# Shaping a minibinder for a DUF4180 protein

Our target is a DUF4180 domain-containing protein from Enterobacterales, and our binder is a small helical protein of 67 residues.

Here is the target: MSYAVQQIHDLCLVVFAEAGPMLKDENDVSLFIAPAFEHEAGMIALPVNRLDATFFQLRSGIAGAVLQKFINYRLRVALLGDITPWLAKSNALQDFVREANRGEQVWFLPSLAELEQRLSA

And here is the binder we start with: PSERVRELVERVMRIIERTDPGGEGSLEYLLARIRVFIEAEGLDDEEAREAEALLRERLREYLRRAR

The predicted pose of the binder on its target:
Amino acid sequence: MSYAVQQIHDLCLVVFAEAGPMLKDENDVSLFIAPAFEHEAGMIALPVNRLDATFFQLRSGIAGAVLQKFINYRLRVALLGDITPWLAKSNALQDFVREANRGEQVWFLPSLAELEQRLSA
Amino acid sequence: PSERVRELVERVMRIIERTDPGGEGSLEYLLARIRVFIEAEGLDDEEAREAEALLRERLREYLRRAR
């Protein structure tokens, strides 16, 4: 699996490539946590195209299960990409994303550049 | 144990020794991290049990030496 490691201030970040195995549900999470442990990262950045569509369908329970595993392992998560088509279909998802972005654990951002700006501020 | 299991055990122990050189993590904390590495490797159930057993013994020995 391809990823890059970056240091931004005191935070080590693992940035996953757009190509690679899908994160379909909580059973796939270890594939993404293992590189973070190896490099002592505090955050991972994952392109949204690595997520199955069921992640954005909140009634599936997939988002909750996946994100809870990252939280349990003390890893912050940035999901990178355009999710406008999903937001247009679901007020619940809009509320979820808004509340996540107000916190520190899970961010939905358009790109790596926005993540870097937010972490540098 | 298979070559794959032996190689995983050595790799994970090198990561643990590098990331917790003083042996400051509890056994339970380090075991939780080990299980992540085993899951990420995609071993079958028998190999996963062997890997965990070997890593548990290696962790106990490591913690005895480091503390």

Every structure and outcome you will meet is a computed prediction, and none comes from an assay.

The site is a mostly helical patch of the target: S30, L31, I33, A34, F37, E38, N72 and Y73, with E40 and R74 in loops. From the binder's second helix, V36, F37 and R33 lie against its nonpolar part, and E39 hydrogen-bonds to target S30. From the first helix, I15 and R18 meet target E38, and T19 meets target E40.

A script picks the replacements, always in the binder, and each mutant is built on the best design so far.

## 1. E41A

We begin with E41A, in the second helix, where the glutamate has no lasting contact with the target. The predicted hold of the binder on the target is about the same. Alanine makes no contact either, so this charge seems to matter little. We keep the starting design.

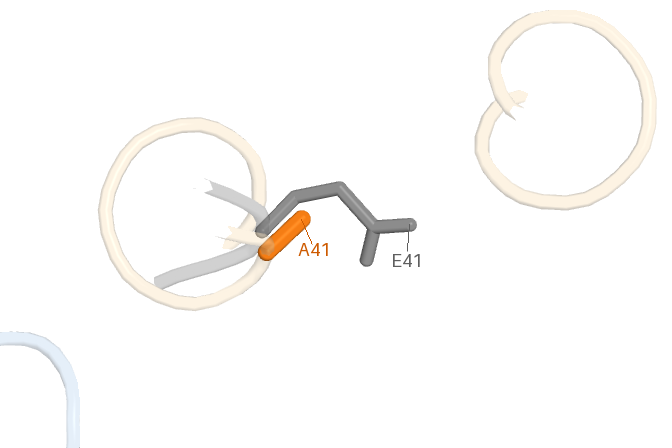
E41A, with the old side chain gray and the new one orange; target residues, blue in these close-ups, are too distant to appear here. Throughout, dashed lines are the polar contacts of just the one model drawn; the description keeps to bonds found in a majority of the models.

## 2. G25E

G25 sits in the loop between the first two helices and does not engage the target. G25E yields a binder predicted to grip more firmly than the best design so far. The glutamate forms a salt bridge with target R74, and binder Y29 now rests against that arginine too. The gain probably comes from this extension of the interface. We carry G25E forward.

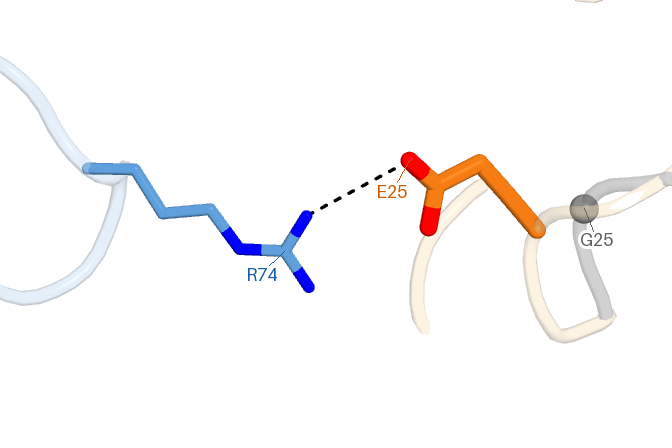
G25E, shown with target R74.

## 3. Y29T

Now take Y29T, in the second helix, replacing the tyrosine that lies against target R74. When we apply it, predicted contact with the target weakens. Threonine makes no lasting contact, and binder E25 loses its salt bridge as well. Perhaps the broad ring holds the flexible arginine where the glutamate can reach it. Y29 stays.

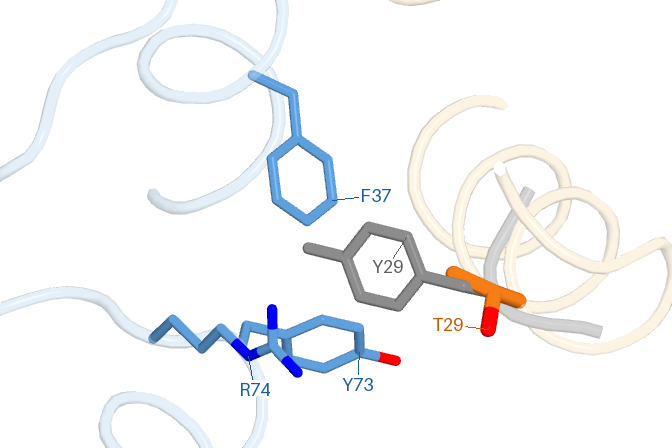
Y29T, with target F37, Y73 and R74.

## 4. A40T

A40, farther along the second helix, touches target L31 in the best design so far. A40T is expected to lower affinity sharply, and no reliable bound arrangement emerges. With no trustworthy contacts to read, we can only infer that a larger, partly polar side chain fits badly beside that leucine. We keep alanine.

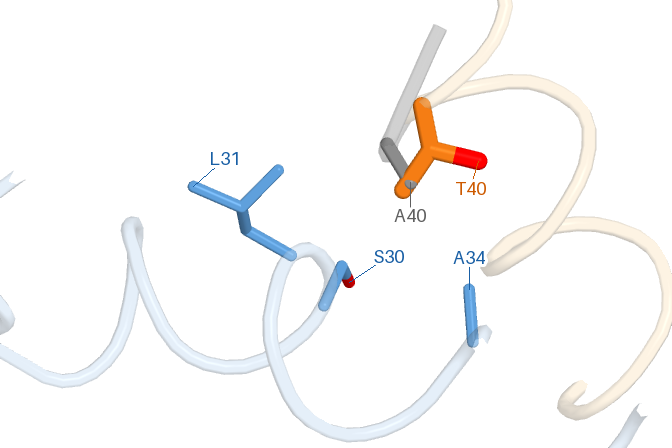
A40T, with target S30, L31 and A34.

## 5. E39V

Next door, binder E39 hydrogen-bonds to target S30. When you put E39V into the binder, predicted affinity falls. The binder also docks differently, with the valine against target L67, Q68 and I71. Valine's side chain cannot accept a hydrogen bond, so the bond to S30 may help set the original orientation. E39 remains.

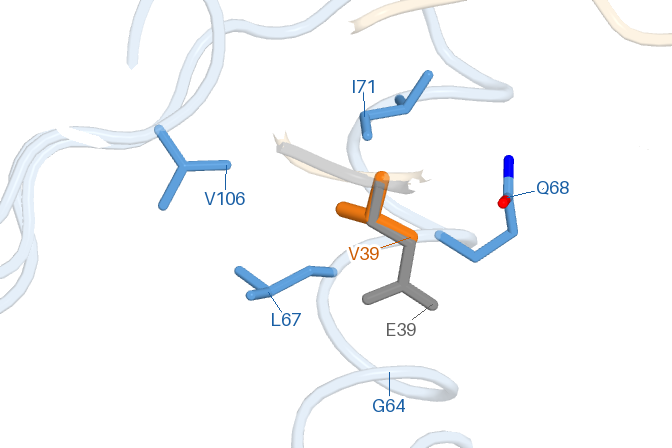
E39V, with the old binder overlaid on the new pose beside target G64, L67, Q68, I71 and V106.

## 6. A40N

A40N puts an amide in place of the methyl group that touches target L31. The predicted hold loosens greatly, and the binder's placement becomes uncertain. Asparagine and threonine are both bigger and more polar than alanine, and both are less comfortable in a helix. Any of those properties could be responsible. Alanine stays.

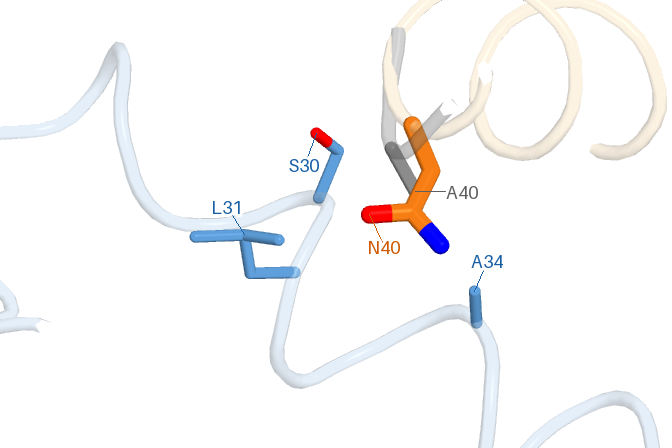
A40N, beside target S30, L31 and A34.

## 7. T19K

In the first helix, T19 rests against target E40. T19K yields a binder predicted to grip far less firmly, with no dependable docking. You might have expected lysine to pair with the glutamate, but opposite charges also need suitable geometry, and this spot may favor a compact residue. We keep threonine.

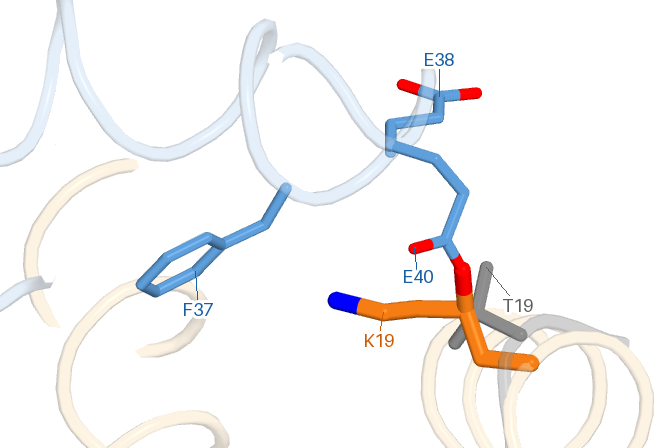
T19K, with target F37, E38 and E40.

## 8. R18Y/Y29H

Binder R18 hydrogen-bonds to the backbone of target E38, while binder Y29 leans on target R74. When R18Y/Y29H is applied, contact with the target should weaken greatly. No convincing complex is predicted. Losing the arginine's bond could hurt, and so could shrinking the ring, but this mutant cannot separate the two. Neither replacement is kept.

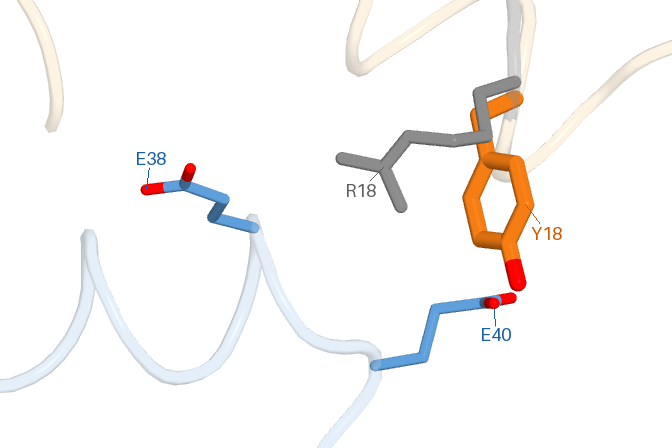
R18Y in the double mutant, overlaid on the earlier design's pose, with target E38 and E40.

## 9. I15L/R33L

Here I15, in the first helix, touches target E38, and R33, in the second, lies against target F37. I15L/R33L is expected to lower affinity severely, leaving the binder without a well-defined position. One replacement moves a branch point, and the other swaps a long, charged side chain for a shorter, oily one. We cannot tell which matters more, and we drop both.

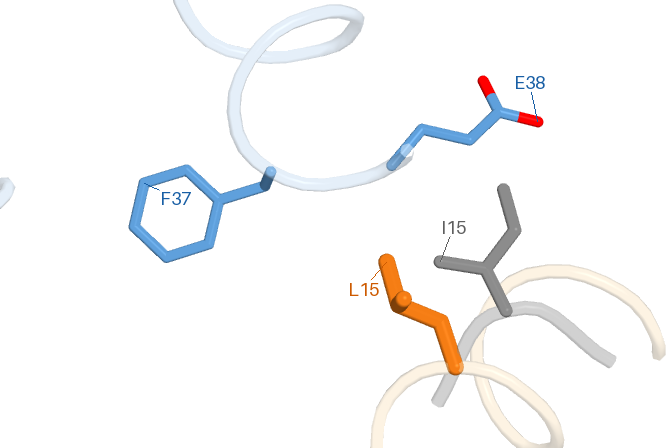
I15L, with target F37 and E38.

## 10. Y29G

Y29G removes the whole side chain that meets target R74. When you put it into the binder, predicted affinity plunges, and the docking is no longer reliable. As with threonine, the ring is gone, and glycine also tends to destabilize a helix, which may explain the larger loss. We hold on to tyrosine.

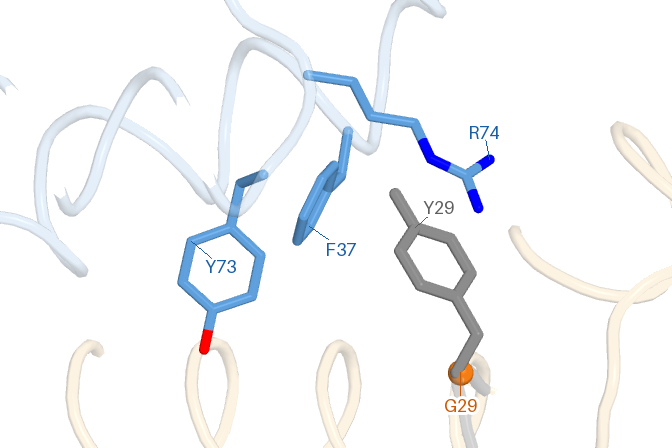
Y29G, overlaid on the earlier design's pose, with target F37, Y73 and R74.

## 11. E25D/Y29F

E25D/Y29F trims both binder residues that engage target R74, shortening the salt-bridging acid and removing the ring's hydroxyl. The predicted hold loosens. Aspartate makes no lasting contact, and phenylalanine only grazes the arginine. Keeping a charge and a ring is apparently not enough, though we cannot assign the loss to either replacement alone. E25 and Y29 stay.

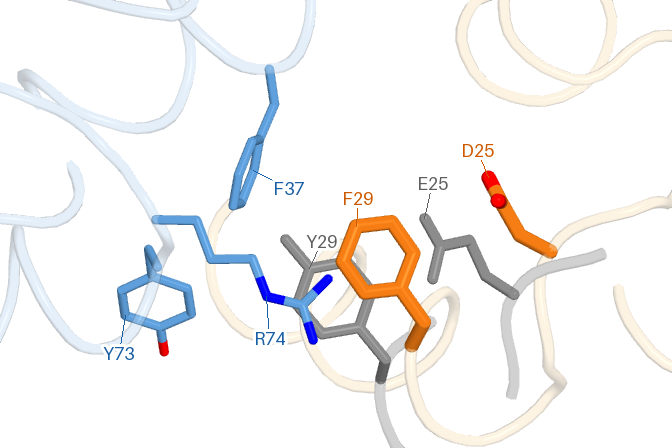
E25D/Y29F, with target F37, Y73 and R74.

## 12. V9A/Y62F

V9 is in the first helix and Y62 in the third, and neither is in steady contact with the target. V9A/Y62F yields a binder predicted to grip more firmly than the best design so far. The new residues also stay off the target, so contacts do not explain this. An effect on the binder's own fold is possible, but neither replacement is tested alone. We carry both forward.

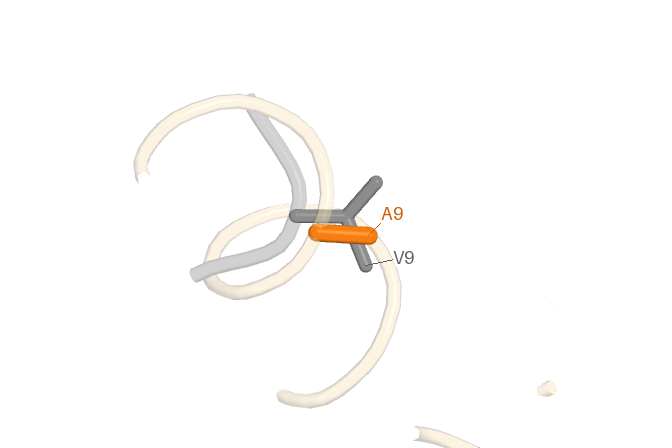
V9A, with no target residue near enough to draw.

## 13. V36T

Binder V36 nestles among target S30, I33, A34, F37 and Y73. When V36T is applied, predicted contact with the target weakens drastically. Threonine has nearly the same shape and keeps these neighbors except Y73. The likely cost is burying a hydroxyl in a largely nonpolar hollow, where it gives up water without a good partner in return. Valine stays.

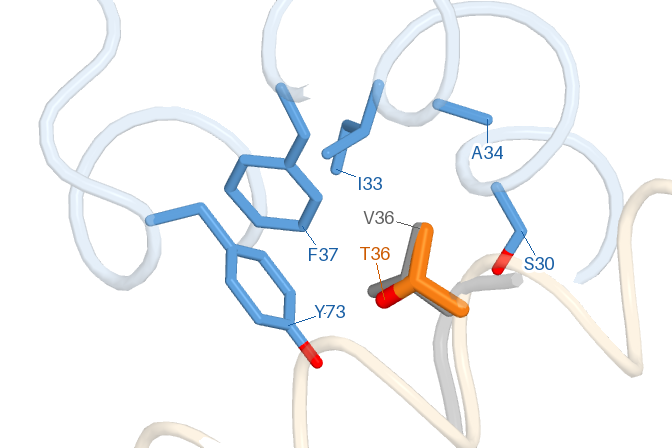
V36T, among target S30, I33, A34, F37 and Y73.

## 14. F37R

Both chains have an F37, and the binder's lies against the target's F37 and A34. F37R in the binder is expected to lower affinity steeply, and no credible bound structure emerges. Although target E38 is nearby, a flexible, charged side chain is probably a poor substitute for a ring on this nonpolar surface. We keep phenylalanine.

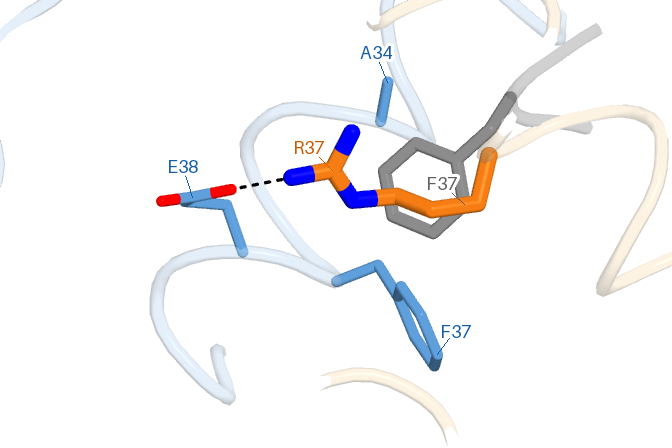
Binder F37R, with target A34, F37 and E38.

## 15. E39R

E39R reverses the charge of the residue that hydrogen-bonds to target S30. When you put it into the binder, predicted affinity falls a long way. The arginine only brushes S30. Like valine, it cannot stand in as a hydrogen-bond acceptor, and its positive charge may also sit poorly near target K69. We stay with glutamate.

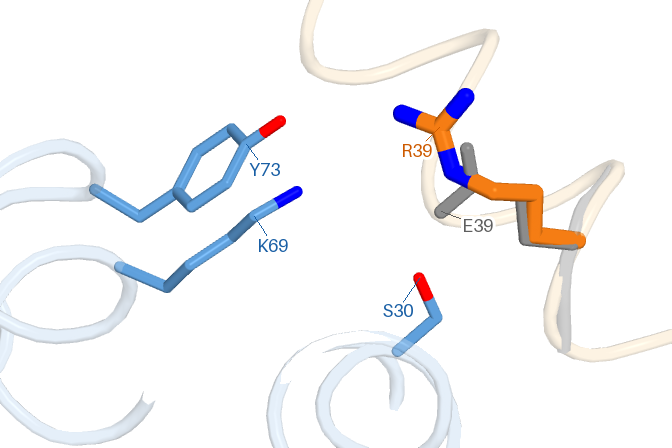
E39R, with target S30, K69 and Y73.

## 16. R18K

R18K keeps the positive charge on the residue that bonds to the backbone of target E38. The predicted hold loosens. Lysine loses that bond and makes only a glancing contact with target E40. Arginine's reach and its broad, hydrogen-bonding tip seem to supply something that charge alone does not. R18 remains.

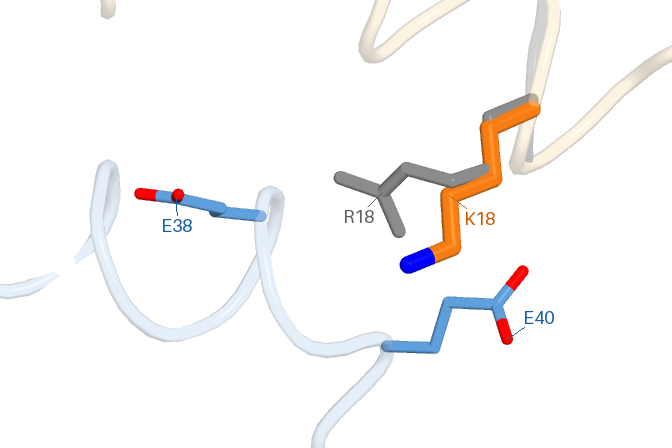
R18K, with target E38 and E40.

## 17. R33K

R33K makes the same exchange in the second helix, where the arginine lies against target F37. It yields a binder predicted to grip more firmly than the best design so far. Lysine keeps the contact with that ring, and binder Y29 gains a hydrogen bond to the backbone of target Y73. Perhaps the slimmer side chain lets the neighboring tyrosine settle closer. We carry R33K forward.

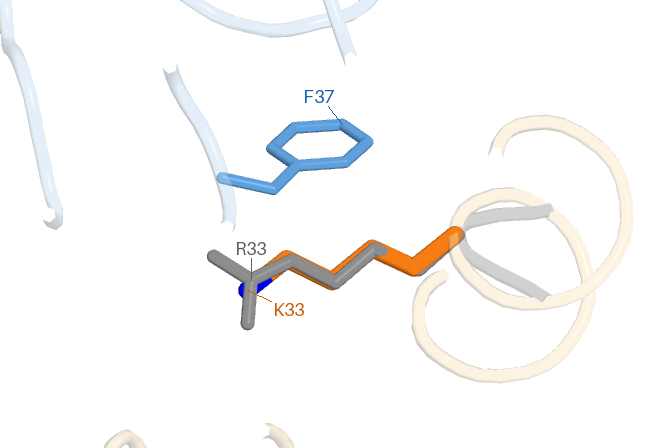
R33K, with target F37.

## 18. R18F

R18F puts an aromatic ring in place of the arginine bonded to the backbone of target E38. When it is applied, contact with the target should weaken greatly. Phenylalanine cannot make that bond and scarcely reaches target E40, while binder Y29 loses its bond to target Y73. Taken with lysine, this suggests that R18 helps seat the binder as a whole. We keep arginine.

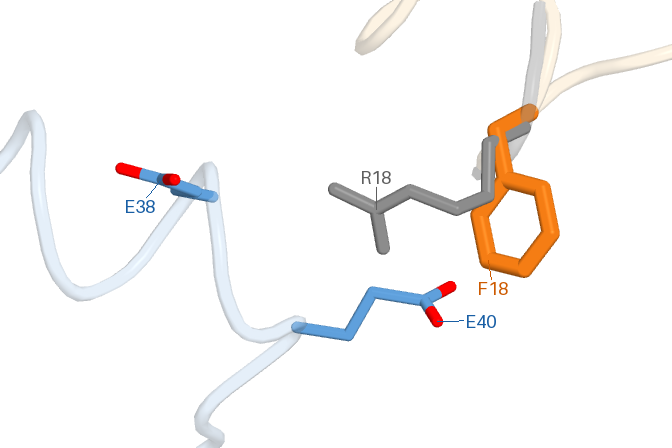
R18F, beside target E38 and E40.

## 19. F37V

F37V puts a smaller nonpolar residue where the binder's ring covers target A34 and F37. It is expected to lower affinity sharply, and the binder finds no dependable position. Since arginine also fares badly here, the spot probably needs both a nonpolar character and a broad surface. Phenylalanine stays.

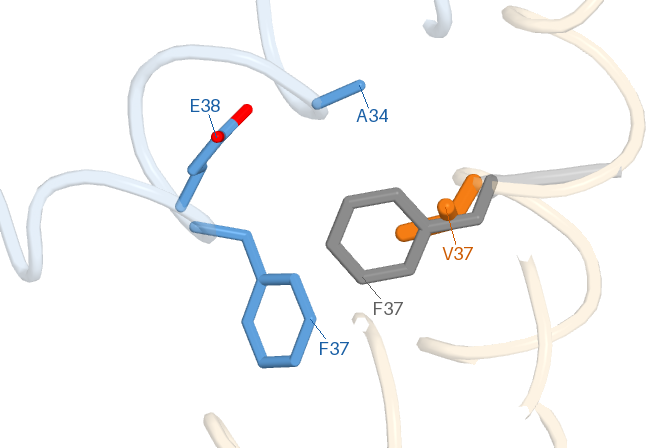
Binder F37V, beside target A34, F37 and E38.

## What this target wants

The best design overall carries V9A/G25E/R33K/Y62F. It is predicted to bind far better than the start, with a confidently modelled interface.

Here is its sequence: PSERVRELAERVMRIIERTDPGGEESLEYLLAKIRVFIEAEGLDDEEAREAEALLRERLREFLRRAR

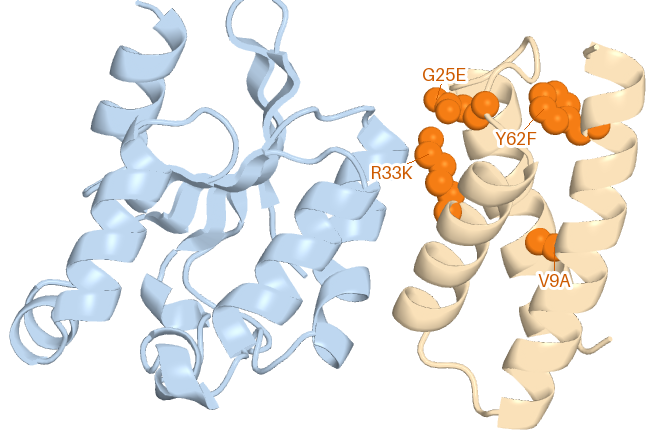
The final complex, with the target pale blue, the binder pale orange and the side chains that differ from the start as orange spheres.

So what do the predictions favor? At the center, they favor a nonpolar face on the binder's second helix: V36 in the hollow around target I33, A34, F37 and Y73, and a phenylalanine at binder position 37 over target A34 and F37. Binder A32 also touches target Y73, though it is never varied. Lysine at binder position 33 is preferred to arginine against the target's F37 ring, and position 40 does best as a small alanine.

Around that center, they favor polar contacts with the reach and geometry to connect. Binder R18 bonds to the backbone of target E38, and binder E39 to target S30. Binder E25 and Y29 engage target R74 together, with the tyrosine also bonding to the backbone of target Y73. In the first helix, the compact T19 is preferred to lysine beside target E40, and I15 touches target E38, though it is never tested alone. Away from the interface, A9 and F62 are favored as a pair, for reasons the contacts leave open.

Finally, the predictions argue against putting polar groups in the nonpolar center, shrinking the rings at binder positions 29 and 37, enlarging position 40, or giving up the hydrogen bonds of R18 and E39. And before you call a replacement conservative, look at what the old residue does: arginine to lysine is predicted to help at position 33, where the side chain packs, and to hurt at position 18, where its tip makes a bond.